The surface covered by this nanobody has two parts: a helical face, where arginines lie among leucines and other residues, and a loop at the very end of the target chain. The target is an ACT domain-containing protein from an unclassified Sphingomonas, and its sequence here may be just one domain.

Target sequence: MTDPQQITVDFTPGEGAVGRIVGLVERRGFELRGLAMHDRDGRASMTLDLIARDAGRRLDVLDLQLRRLIGVHHVSTSPATDIAQ

Starting nanobody: EVQLVESGGGLVQPGGSLRLSCAASGYTGVIYLMGWYRQAPGKGREFVAAIDYSGRTVYADSVKGRFTISRDNSKNTVYLQMNSLRAEDTAVYYCAAEDRYDPDKDYWGQGTQVTVSS

This is the structural model for those sequences.
Amino acid sequence: MTDPQQITVDFTPGEGAVGRIVGLVERRGFELRGLAMHDRDGRASMTLDLIARDAGRRLDVLDLQLRRLIGVHHVSTSPATDIAQ
Amino acid sequence: EVQLVESGGGLVQPGGSLRLSCAASGYTGVIYLMGWYRQAPGKGREFVAAIDYSGRTVYADSVKGRFTISRDNSKNTVYLQMNSLRAEDTAVYYCAAEDRYDPDKDYWGQGTQVTVSS
Repeated sequence: MTDPQQITVDFTPGEGAVGRIVGLVERRGFELRGLAMHDRDGRASMTLDLIARDAGRRLDVLDLQLRRLIGVHHVSTSPATDIAQ
Repeated sequence: EVQLVESGGGLVQPGGSLRLSCAASGYTGVIYLMGWYRQAPGKGREFVAAIDYSGRTVYADSVKGRFTISRDNSKNTVYLQMNSLRAEDTAVYYCAAEDRYDPDKDYWGQGTQVTVSS
């Protein structure tokens, strides 16, 4: 059973940046289940809640794949927190 | 046109070692991400290991501590050192490379057979 997973991407906002990030994630076999973005003073952070569409998809590989995109400065991965608090 | 050629596969006894190589030709510049996937008969393709141009590595849990990925950027060549091989490692191993600029453009080799059998 696969838990939802979370990836956070820090990037320089600009024409097409959000689309490129989301597009890459989906084409690499992840289903997008949540999205939050904040943009402040030319610094943007996007958090994506993802479920792998099949058993071979890994967030740590996706991390490396996202770092290729121009304007992406930092990528971090963690399991999506399922906290009932 | 980019071509990936794998080598180093073969038959080995359990506990043995093999070293796979994959050379890319026809690519201008340094390939961003190179890696290895494998497919056993009747199963889906499974991630094994990847290494980016700066040497950052990722491994499947099933191979950590036994396999080591490395690359030579001057030759656009990736290597997989496989130690302590087990029967469940038997598969066709595919080299993969990901384009620097087009995130939807992947290159794949034809595969090399690794068989671990006593």

All structures and binding effects here came from computation, and none was measured. A script chose the mutations, and each mutant was compared with the baseline, the best design up to that point. Numbering runs sequentially along each chain and follows no antibody scheme. CDR1, CDR2 and CDR3 are the nanobody's binding loops.

## Mutant 1: positions 52, 58 and 103

Asp52Phe and Val58Leu in CDR2 were combined with Pro103Ala in CDR3. The starting nanobody had no reliable placement on the target, so the old residues had no assignable contacts. The mutant underperformed in silico and was dropped. It could not be placed either, leaving the result unexplained.

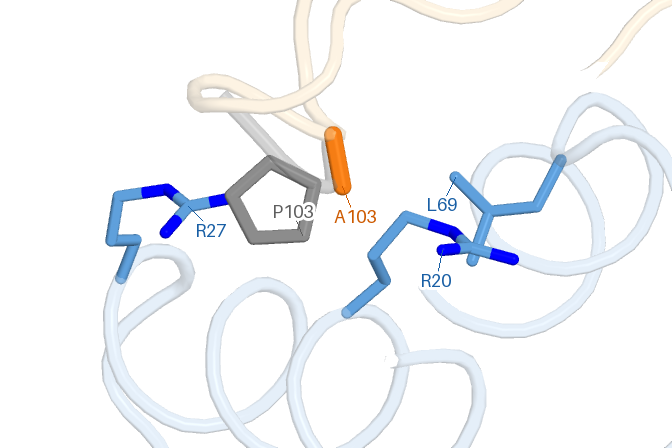
Pro103Ala near target Arg20, Arg27 and Leu69, with the old binder laid onto the new pose, the old side chain gray, the new one orange and target residues blue. Only one of the repeated predictions is pictured each time, with dashes for its possible hydrogen bonds; the text counts only contacts that most of the models share.

## Mutant 2: positions 57, 59 and 103

Thr57Phe and Tyr59Met in CDR2 and Pro103Asp in CDR3 went into the same unplaced starting design. Together they were predicted to strengthen binding greatly, and this mutant became the baseline.

Phe57 lay against target Ala84 and Gln85, with a hydrogen bond between its backbone and that of Ala84. Asp103 formed salt bridges with target Arg27 and Arg68 and a backbone hydrogen bond to Arg28, while Met59 only grazed target Arg58. An aromatic ring on the tail and an acid among arginines both plausibly helped, though neither was tested alone.

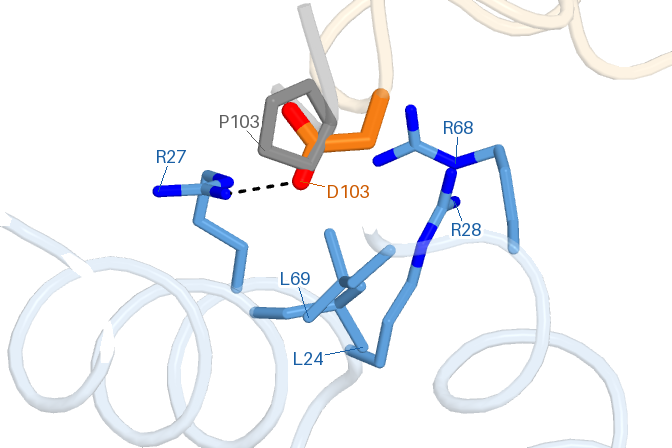
Pro103Asp with target Leu24, Arg27, Arg28, Arg68 and Leu69.

## Mutant 3: position 53

Tyr53Ile replaced a CDR2 residue that had no consistent contact with the target. The predicted effect was positive, and the mutation was carried forward. Ile53 made no lasting contact either, but binder Tyr32 gained packing against target Leu64, and binder Tyr101 a backbone hydrogen bond to target Arg68. The benefit may have been indirect, through the way the loops settled.

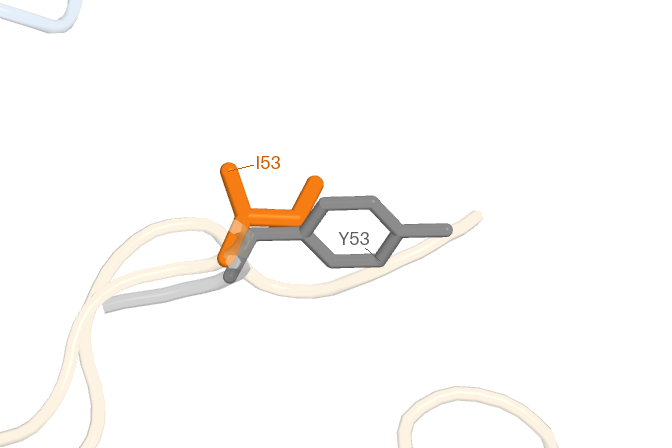
Tyr53Ile, with no target residue near enough to draw.

## Mutant 4: positions 56, 58 and 103

Arg56Gly, Val58Thr and Asp103Pro came next. Binder Arg56 had rested against target Leu64, Arg67 and Ile83, Val58 against target Asp60, Leu64 and Ile83, and Asp103 had paired with target Arg27 and Arg68. This mutant underperformed badly in silico and had no dependable placement. Lost packing and lost charge pairing could both have contributed.

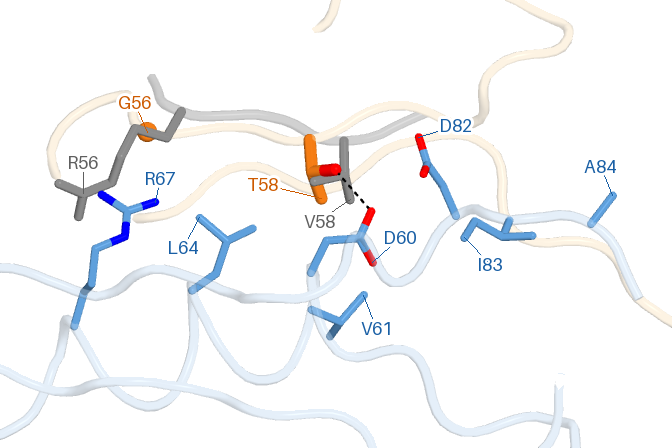
Val58Thr and Arg56Gly near target Asp60, Leu64, Arg67 and Ile83.

## Mutant 5: positions 31, 56 and 57

Ile31Phe changed a CDR1 residue with no stable contact, while Arg56Ser and Phe57Thr changed residues lying along the target's tail, from Ile83 to Gln85. The predicted effect was strongly negative.

Ser56 only brushed target Leu64, and neither Phe31 nor Thr57 held a contact. Binder Ser54, Val58 and Lys64 also lost their links to target Gln85, Ile83 and Asp82, respectively. The smaller CDR2 side chains seem to have let go of the tail.

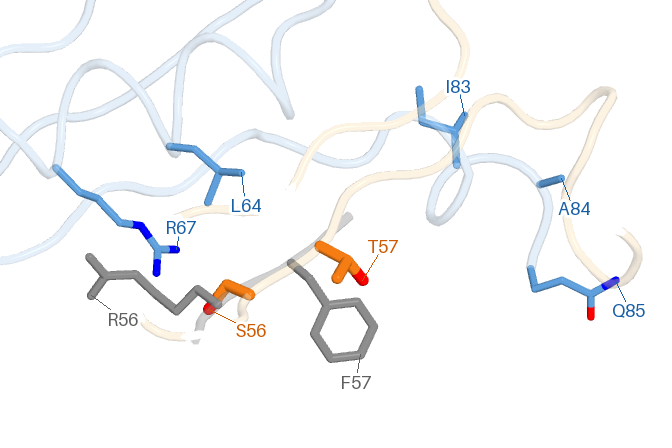
Arg56Ser and Phe57Thr with target Leu64, Arg67, Ile83, Ala84 and Gln85.

## Mutant 6: positions 32, 58 and 59

This mutant carried Tyr32Ile, Val58Leu and Met59His. In CDR1, Tyr32 had packed against target Leu64 and Arg68 and hydrogen-bonded to their backbones. Val58 had sat between the target's helix and tail, and Met59 at the edge of the interface. Binding was predicted to weaken sharply. With no trustworthy model of the complex, the cause could not be traced to any one change.

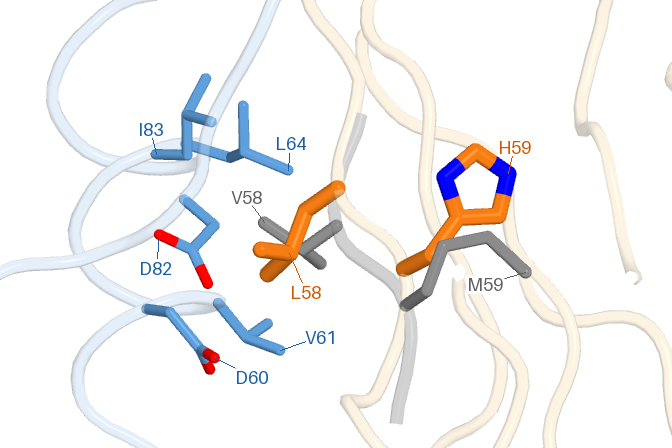
Val58Leu and Met59His near target Asp60, Val61, Leu64 and Ile83.

## Mutant 7: position 98

Glu98Gln altered a CDR3 residue that formed a salt bridge with target Arg28 and both packed against and hydrogen-bonded to target Gln65. The mutant underperformed the baseline in silico. Gln98 kept the Gln65 contacts but lost the salt bridge. Glutamine is nearly glutamate's shape without its charge, so the charge was probably what mattered.

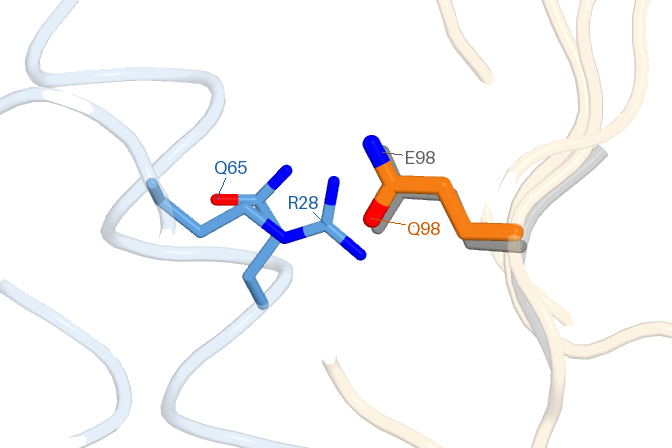
Glu98Gln with target Arg28 and Gln65.

## Mutant 8: positions 32, 52 and 57

Tyr32Arg, Asp52Gln and Phe57Tyr were made together. Tyr32 had engaged target Leu64 and Arg68, Asp52 had skimmed that same leucine, and Phe57 had held the tail. The predicted effect was large and negative, and no clear binding mode emerged. An arginine beside target Arg68 may have been repelled, but that change was not isolated.

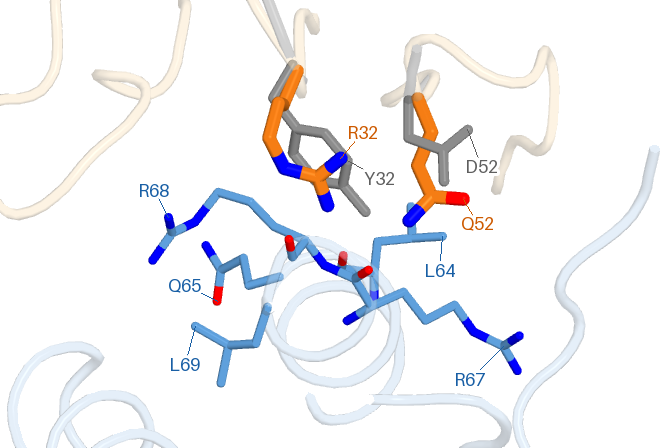
Tyr32Arg and Asp52Gln laid onto the earlier design's pose, near target Leu64, Arg67 and Arg68.

## Mutant 9: position 32

Tyr32Val changed only the tyrosine lying against target Leu64 and Arg68. It was predicted to weaken binding greatly.

Val32 still touched Arg68, but the Leu64 packing and the hydrogen bonds were gone. Binder Arg100 and Tyr101 lost their backbone hydrogen bonds to target Arg68, and binder Asp61 came close to the like-charged target Asp82. Tyrosine's reach and hydroxyl, which valine lacks, apparently helped seat the wider interface.

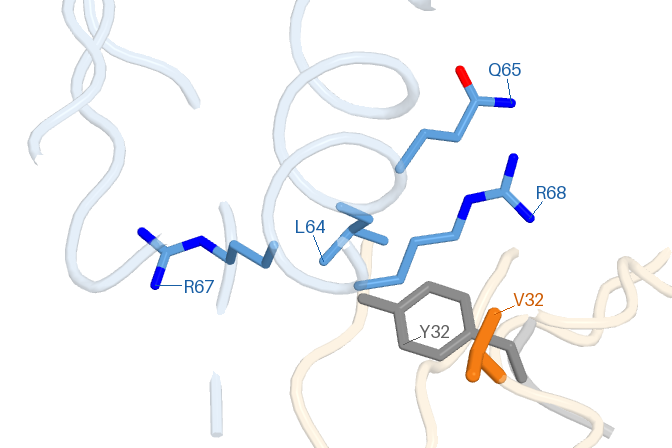
Tyr32Val with target Leu64, Gln65, Arg67 and Arg68.

## Mutant 10: position 98

Glu98Asn revisited the binder's partner for target Arg28 and Gln65. In silico, this mutant underperformed by a wide margin. Asn98 scarcely reached either residue, although binder Leu33 picked up packing against Gln65. Glutamine had given up only the charge, whereas asparagine also gave up length, which likely explains the larger penalty.

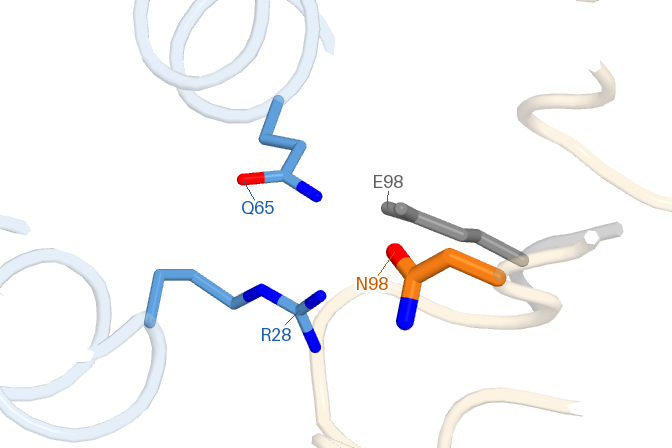
Glu98Asn beside target Arg28 and Gln65.

## Mutant 11: positions 31, 56 and 102

Ile31Leu, Arg56Phe and Asp102Glu put a change in each loop. Ile31 had no regular contact, and Asp102 only grazed target Arg68. Arg56 had packed against target Leu64, Arg67 and Ile83, with its positive charge close to that of Arg67. The mutant outperformed the baseline in silico and replaced it.

Phe56 rested on target Ile83 and Gln85, while Leu31 and Glu102 stayed as peripheral as their predecessors. Relieving charge repulsion while keeping bulk against the tail is a plausible reason, though the three mutations were not separated.

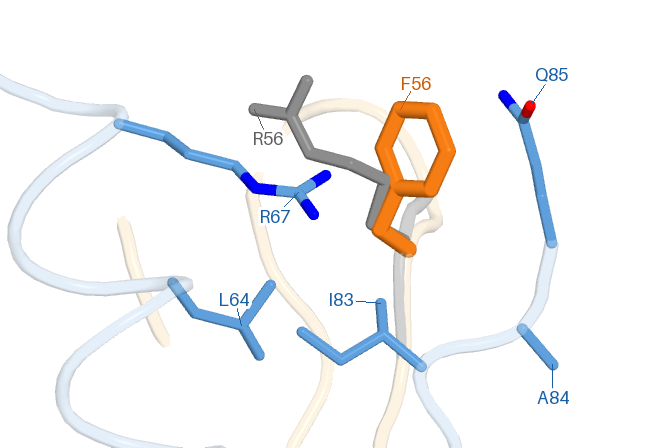
Arg56Phe with target Leu64, Arg67, Ile83, Ala84 and Gln85.

## Mutant 12: positions 52, 58 and 99

Asp52Ser and Asp99Tyr changed residues in faint contact with target Leu64 and Arg68, respectively, and Val58Gly removed the side chain nestled among target Asp60, Leu64 and Ile83. The predicted effect was heavily negative, with the nanobody's position left uncertain. Glycine may have opened a gap between helix and tail.

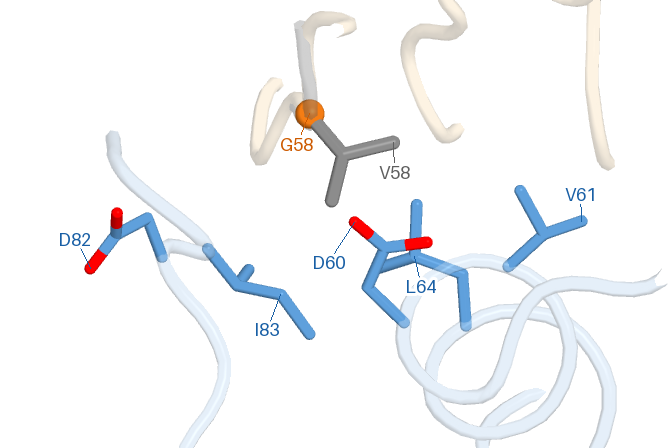
Val58Gly laid onto the earlier design's pose, near target Asp60, Leu64 and Ile83.

## Mutant 13: positions 58, 98 and 103

Val58Lys, Glu98Ser and Asp103Gln replaced that same valine and two acids that between them paired with target Arg27, Arg28 and Arg68. The combination was predicted to weaken binding severely and gave no reliable complex. Neutralizing the acids and putting a long, charged side chain in a largely nonpolar spot were both likely liabilities.

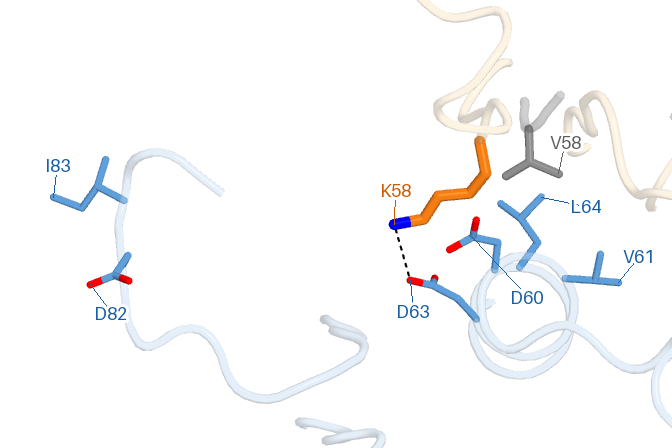
Val58Lys near target Asp60, Asp63, Leu64 and Ile83.

## Mutant 14: positions 33, 98 and 102

Here the mutations were Leu33His, Glu98Trp and Glu102Lys. Leu33 had leaned on target Leu64, Glu98 had engaged target Arg28 and Gln65, and Glu102 had just reached target Arg68. The mutant greatly underperformed in silico. Its contacts could not be established, but making CDR3 more positive would be expected to suit this arginine-rich face poorly.

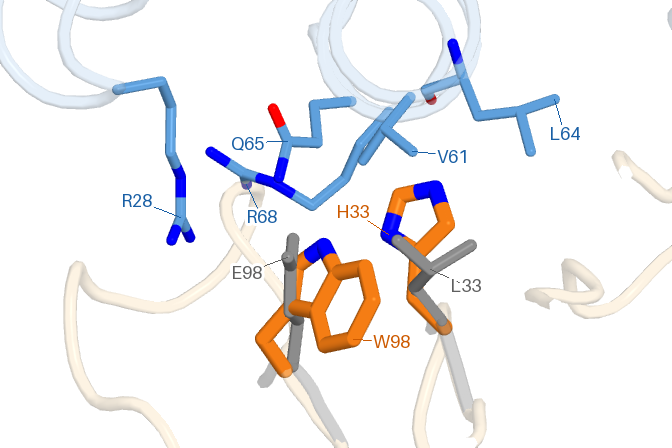
Leu33His and Glu98Trp laid onto the earlier design's pose, near target Arg28, Leu64 and Gln65.

## Mutant 15: positions 56, 57 and 106

Phe56Ser and Phe57Thr exchanged the rings on the target's tail for small polar groups, and Asp106Val replaced a CDR3 acid paired with target Arg28. A large negative effect was predicted, and the nanobody found no convincing placement. The tail packing, the salt bridge or both could account for the loss.

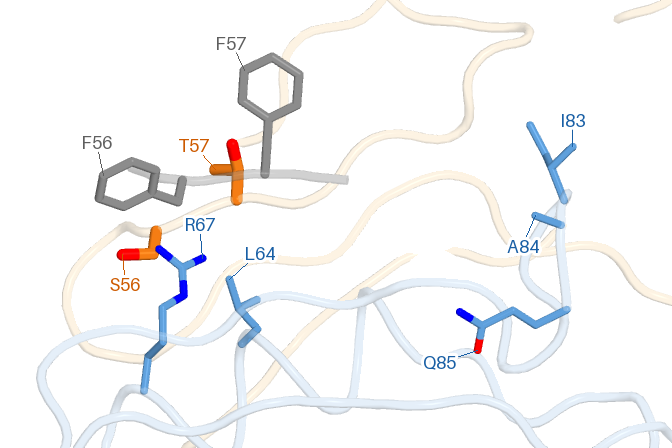
Phe56Ser and Phe57Thr near target Ile83, Ala84 and Gln85.

## Mutant 16: positions 57, 58 and 103

Phe57Thr, Val58Thr and Asp103Pro altered residues that touched, in turn, the target's tail, the patch around its Leu64, and its arginines. They were predicted to weaken binding substantially.

Thr57 made no persistent contact, and binder Ser54 and Phe56 lost theirs with the tail. Thr58 hydrogen-bonded to target Asp60 but no longer packed against Leu64 or Ile83. Pro103 kept the backbone hydrogen bond to target Arg28 and touched Arg68, without salt bridges. New CDR3 contacts, including a salt bridge from Glu98 to target Arg68, apparently could not compensate.

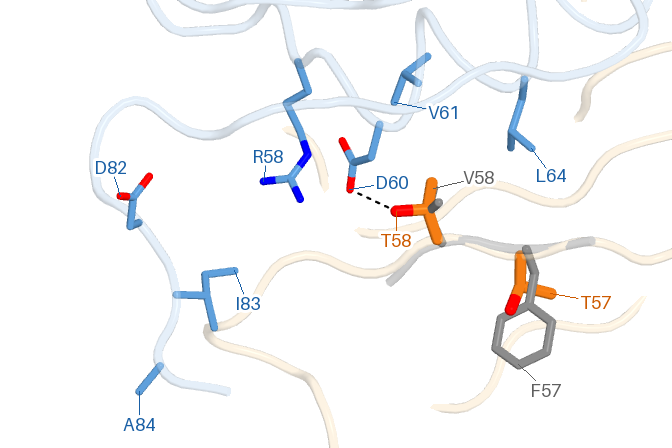
Val58Thr and Phe57Thr near target Asp60, Leu64, Ile83 and Ala84.

## Mutant 17: position 106

Asp106Leu, on its own, swapped an acid paired with target Arg28 for a nonpolar side chain. The mutant underperformed drastically in silico and could no longer be placed with confidence. This suggests that the salt bridge mattered, even with binder Glu98 available to the same arginine.

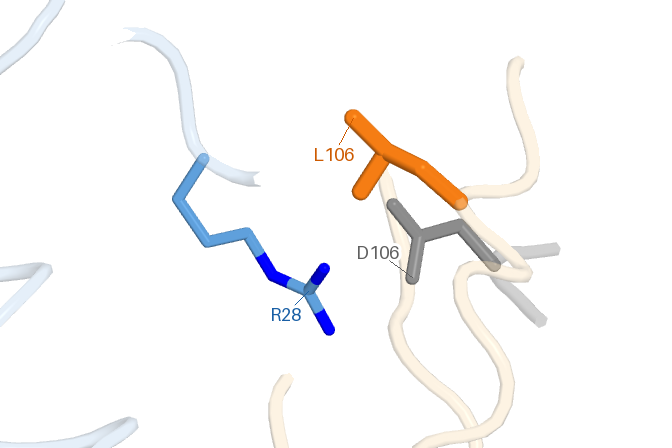
Asp106Leu beside target Arg28.

## Mutant 18: positions 98, 101 and 103

Glu98Trp, Tyr101Trp and Asp103Trp put three tryptophans into CDR3. The acids had formed salt bridges with the target's arginines, and Tyr101 a backbone hydrogen bond to target Arg68. The predicted effect was strongly negative, with no settled binding mode. Bulky neutral rings probably could not stand in for complementary charges.

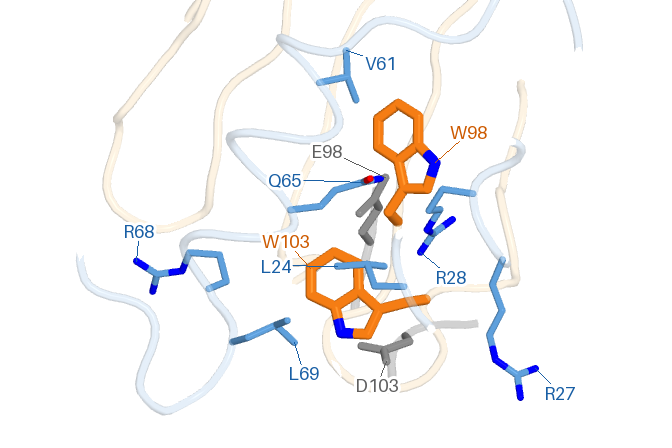
Asp103Trp and Glu98Trp near target Arg27, Arg28, Gln65 and Arg68.

## Mutant 19: positions 54, 58 and 101

Ser54Gly and Tyr101Thr changed residues with backbone hydrogen bonds to target Gln85 and Arg68, respectively, while Val58Ile enlarged the side chain against target Asp60, Leu64 and Ile83. Binding was predicted to weaken greatly. The modelled complex was too uncertain for its contacts to explain why.

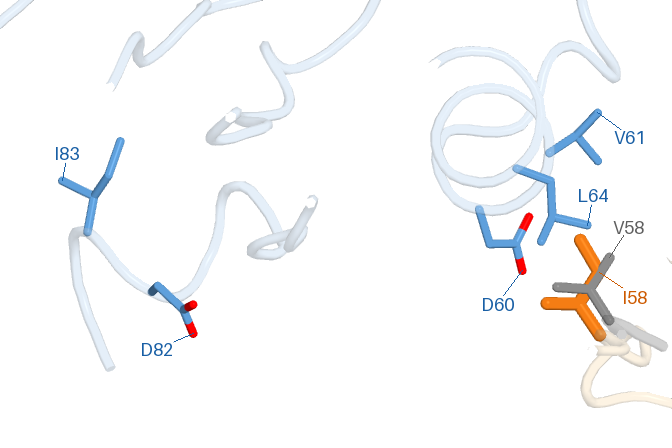
Val58Ile near target Asp60, Val61, Leu64 and Ile83.

## The design and its lessons

The best design overall was mutant 11, which far outperformed the starting nanobody in silico and had a confidently predicted interface. It carried Ile31Leu, Tyr53Ile, Arg56Phe, Thr57Phe, Tyr59Met, Asp102Glu and Pro103Asp.

Final sequence: EVQLVESGGGLVQPGGSLRLSCAASGYTGVLYLMGWYRQAPGKGREFVAAIDISGFFVMADSVKGRFTISRDNSKNTVYLQMNSLRAEDTAVYYCAAEDRYEDDKDYWGQGTQVTVSS

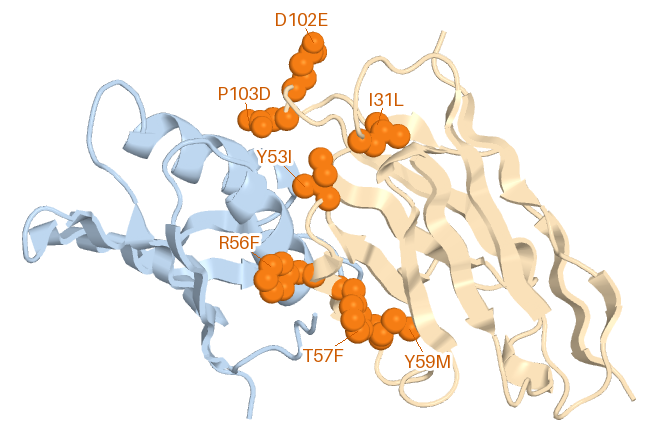
The whole final complex, with the target pale blue, the binder pale orange and side chains that differ from the start as orange spheres.

The predictions favor an acidic CDR3 facing target Arg27, Arg28 and Arg68: aspartates at binder positions 103 and 106, and at 98 a glutamate, long enough to reach target Gln65 too. On the helix, they favor tyrosine at binder position 32, packing against target Leu64 and Arg68 and hydrogen-bonding to their backbones, with binder Leu33 alongside. Single mutations support the choices at 32, 98 and 106.

Along the target's tail, they favor phenylalanines at binder positions 56 and 57 and a compact, nonpolar valine at 58, although this evidence came from combined mutations. The framework took part as well, with Phe47 against target Arg58 and Val61, and Lys64 paired with target Asp82. Just off the interface, isoleucine was preferred to tyrosine at binder position 53.

The predictions argue against neutralizing the salt-bridging CDR3 acids, shortening Tyr32, putting small polar residues at 56 and 57, or replacing Val58, and more tentatively against placing positive charge beside the target's arginines.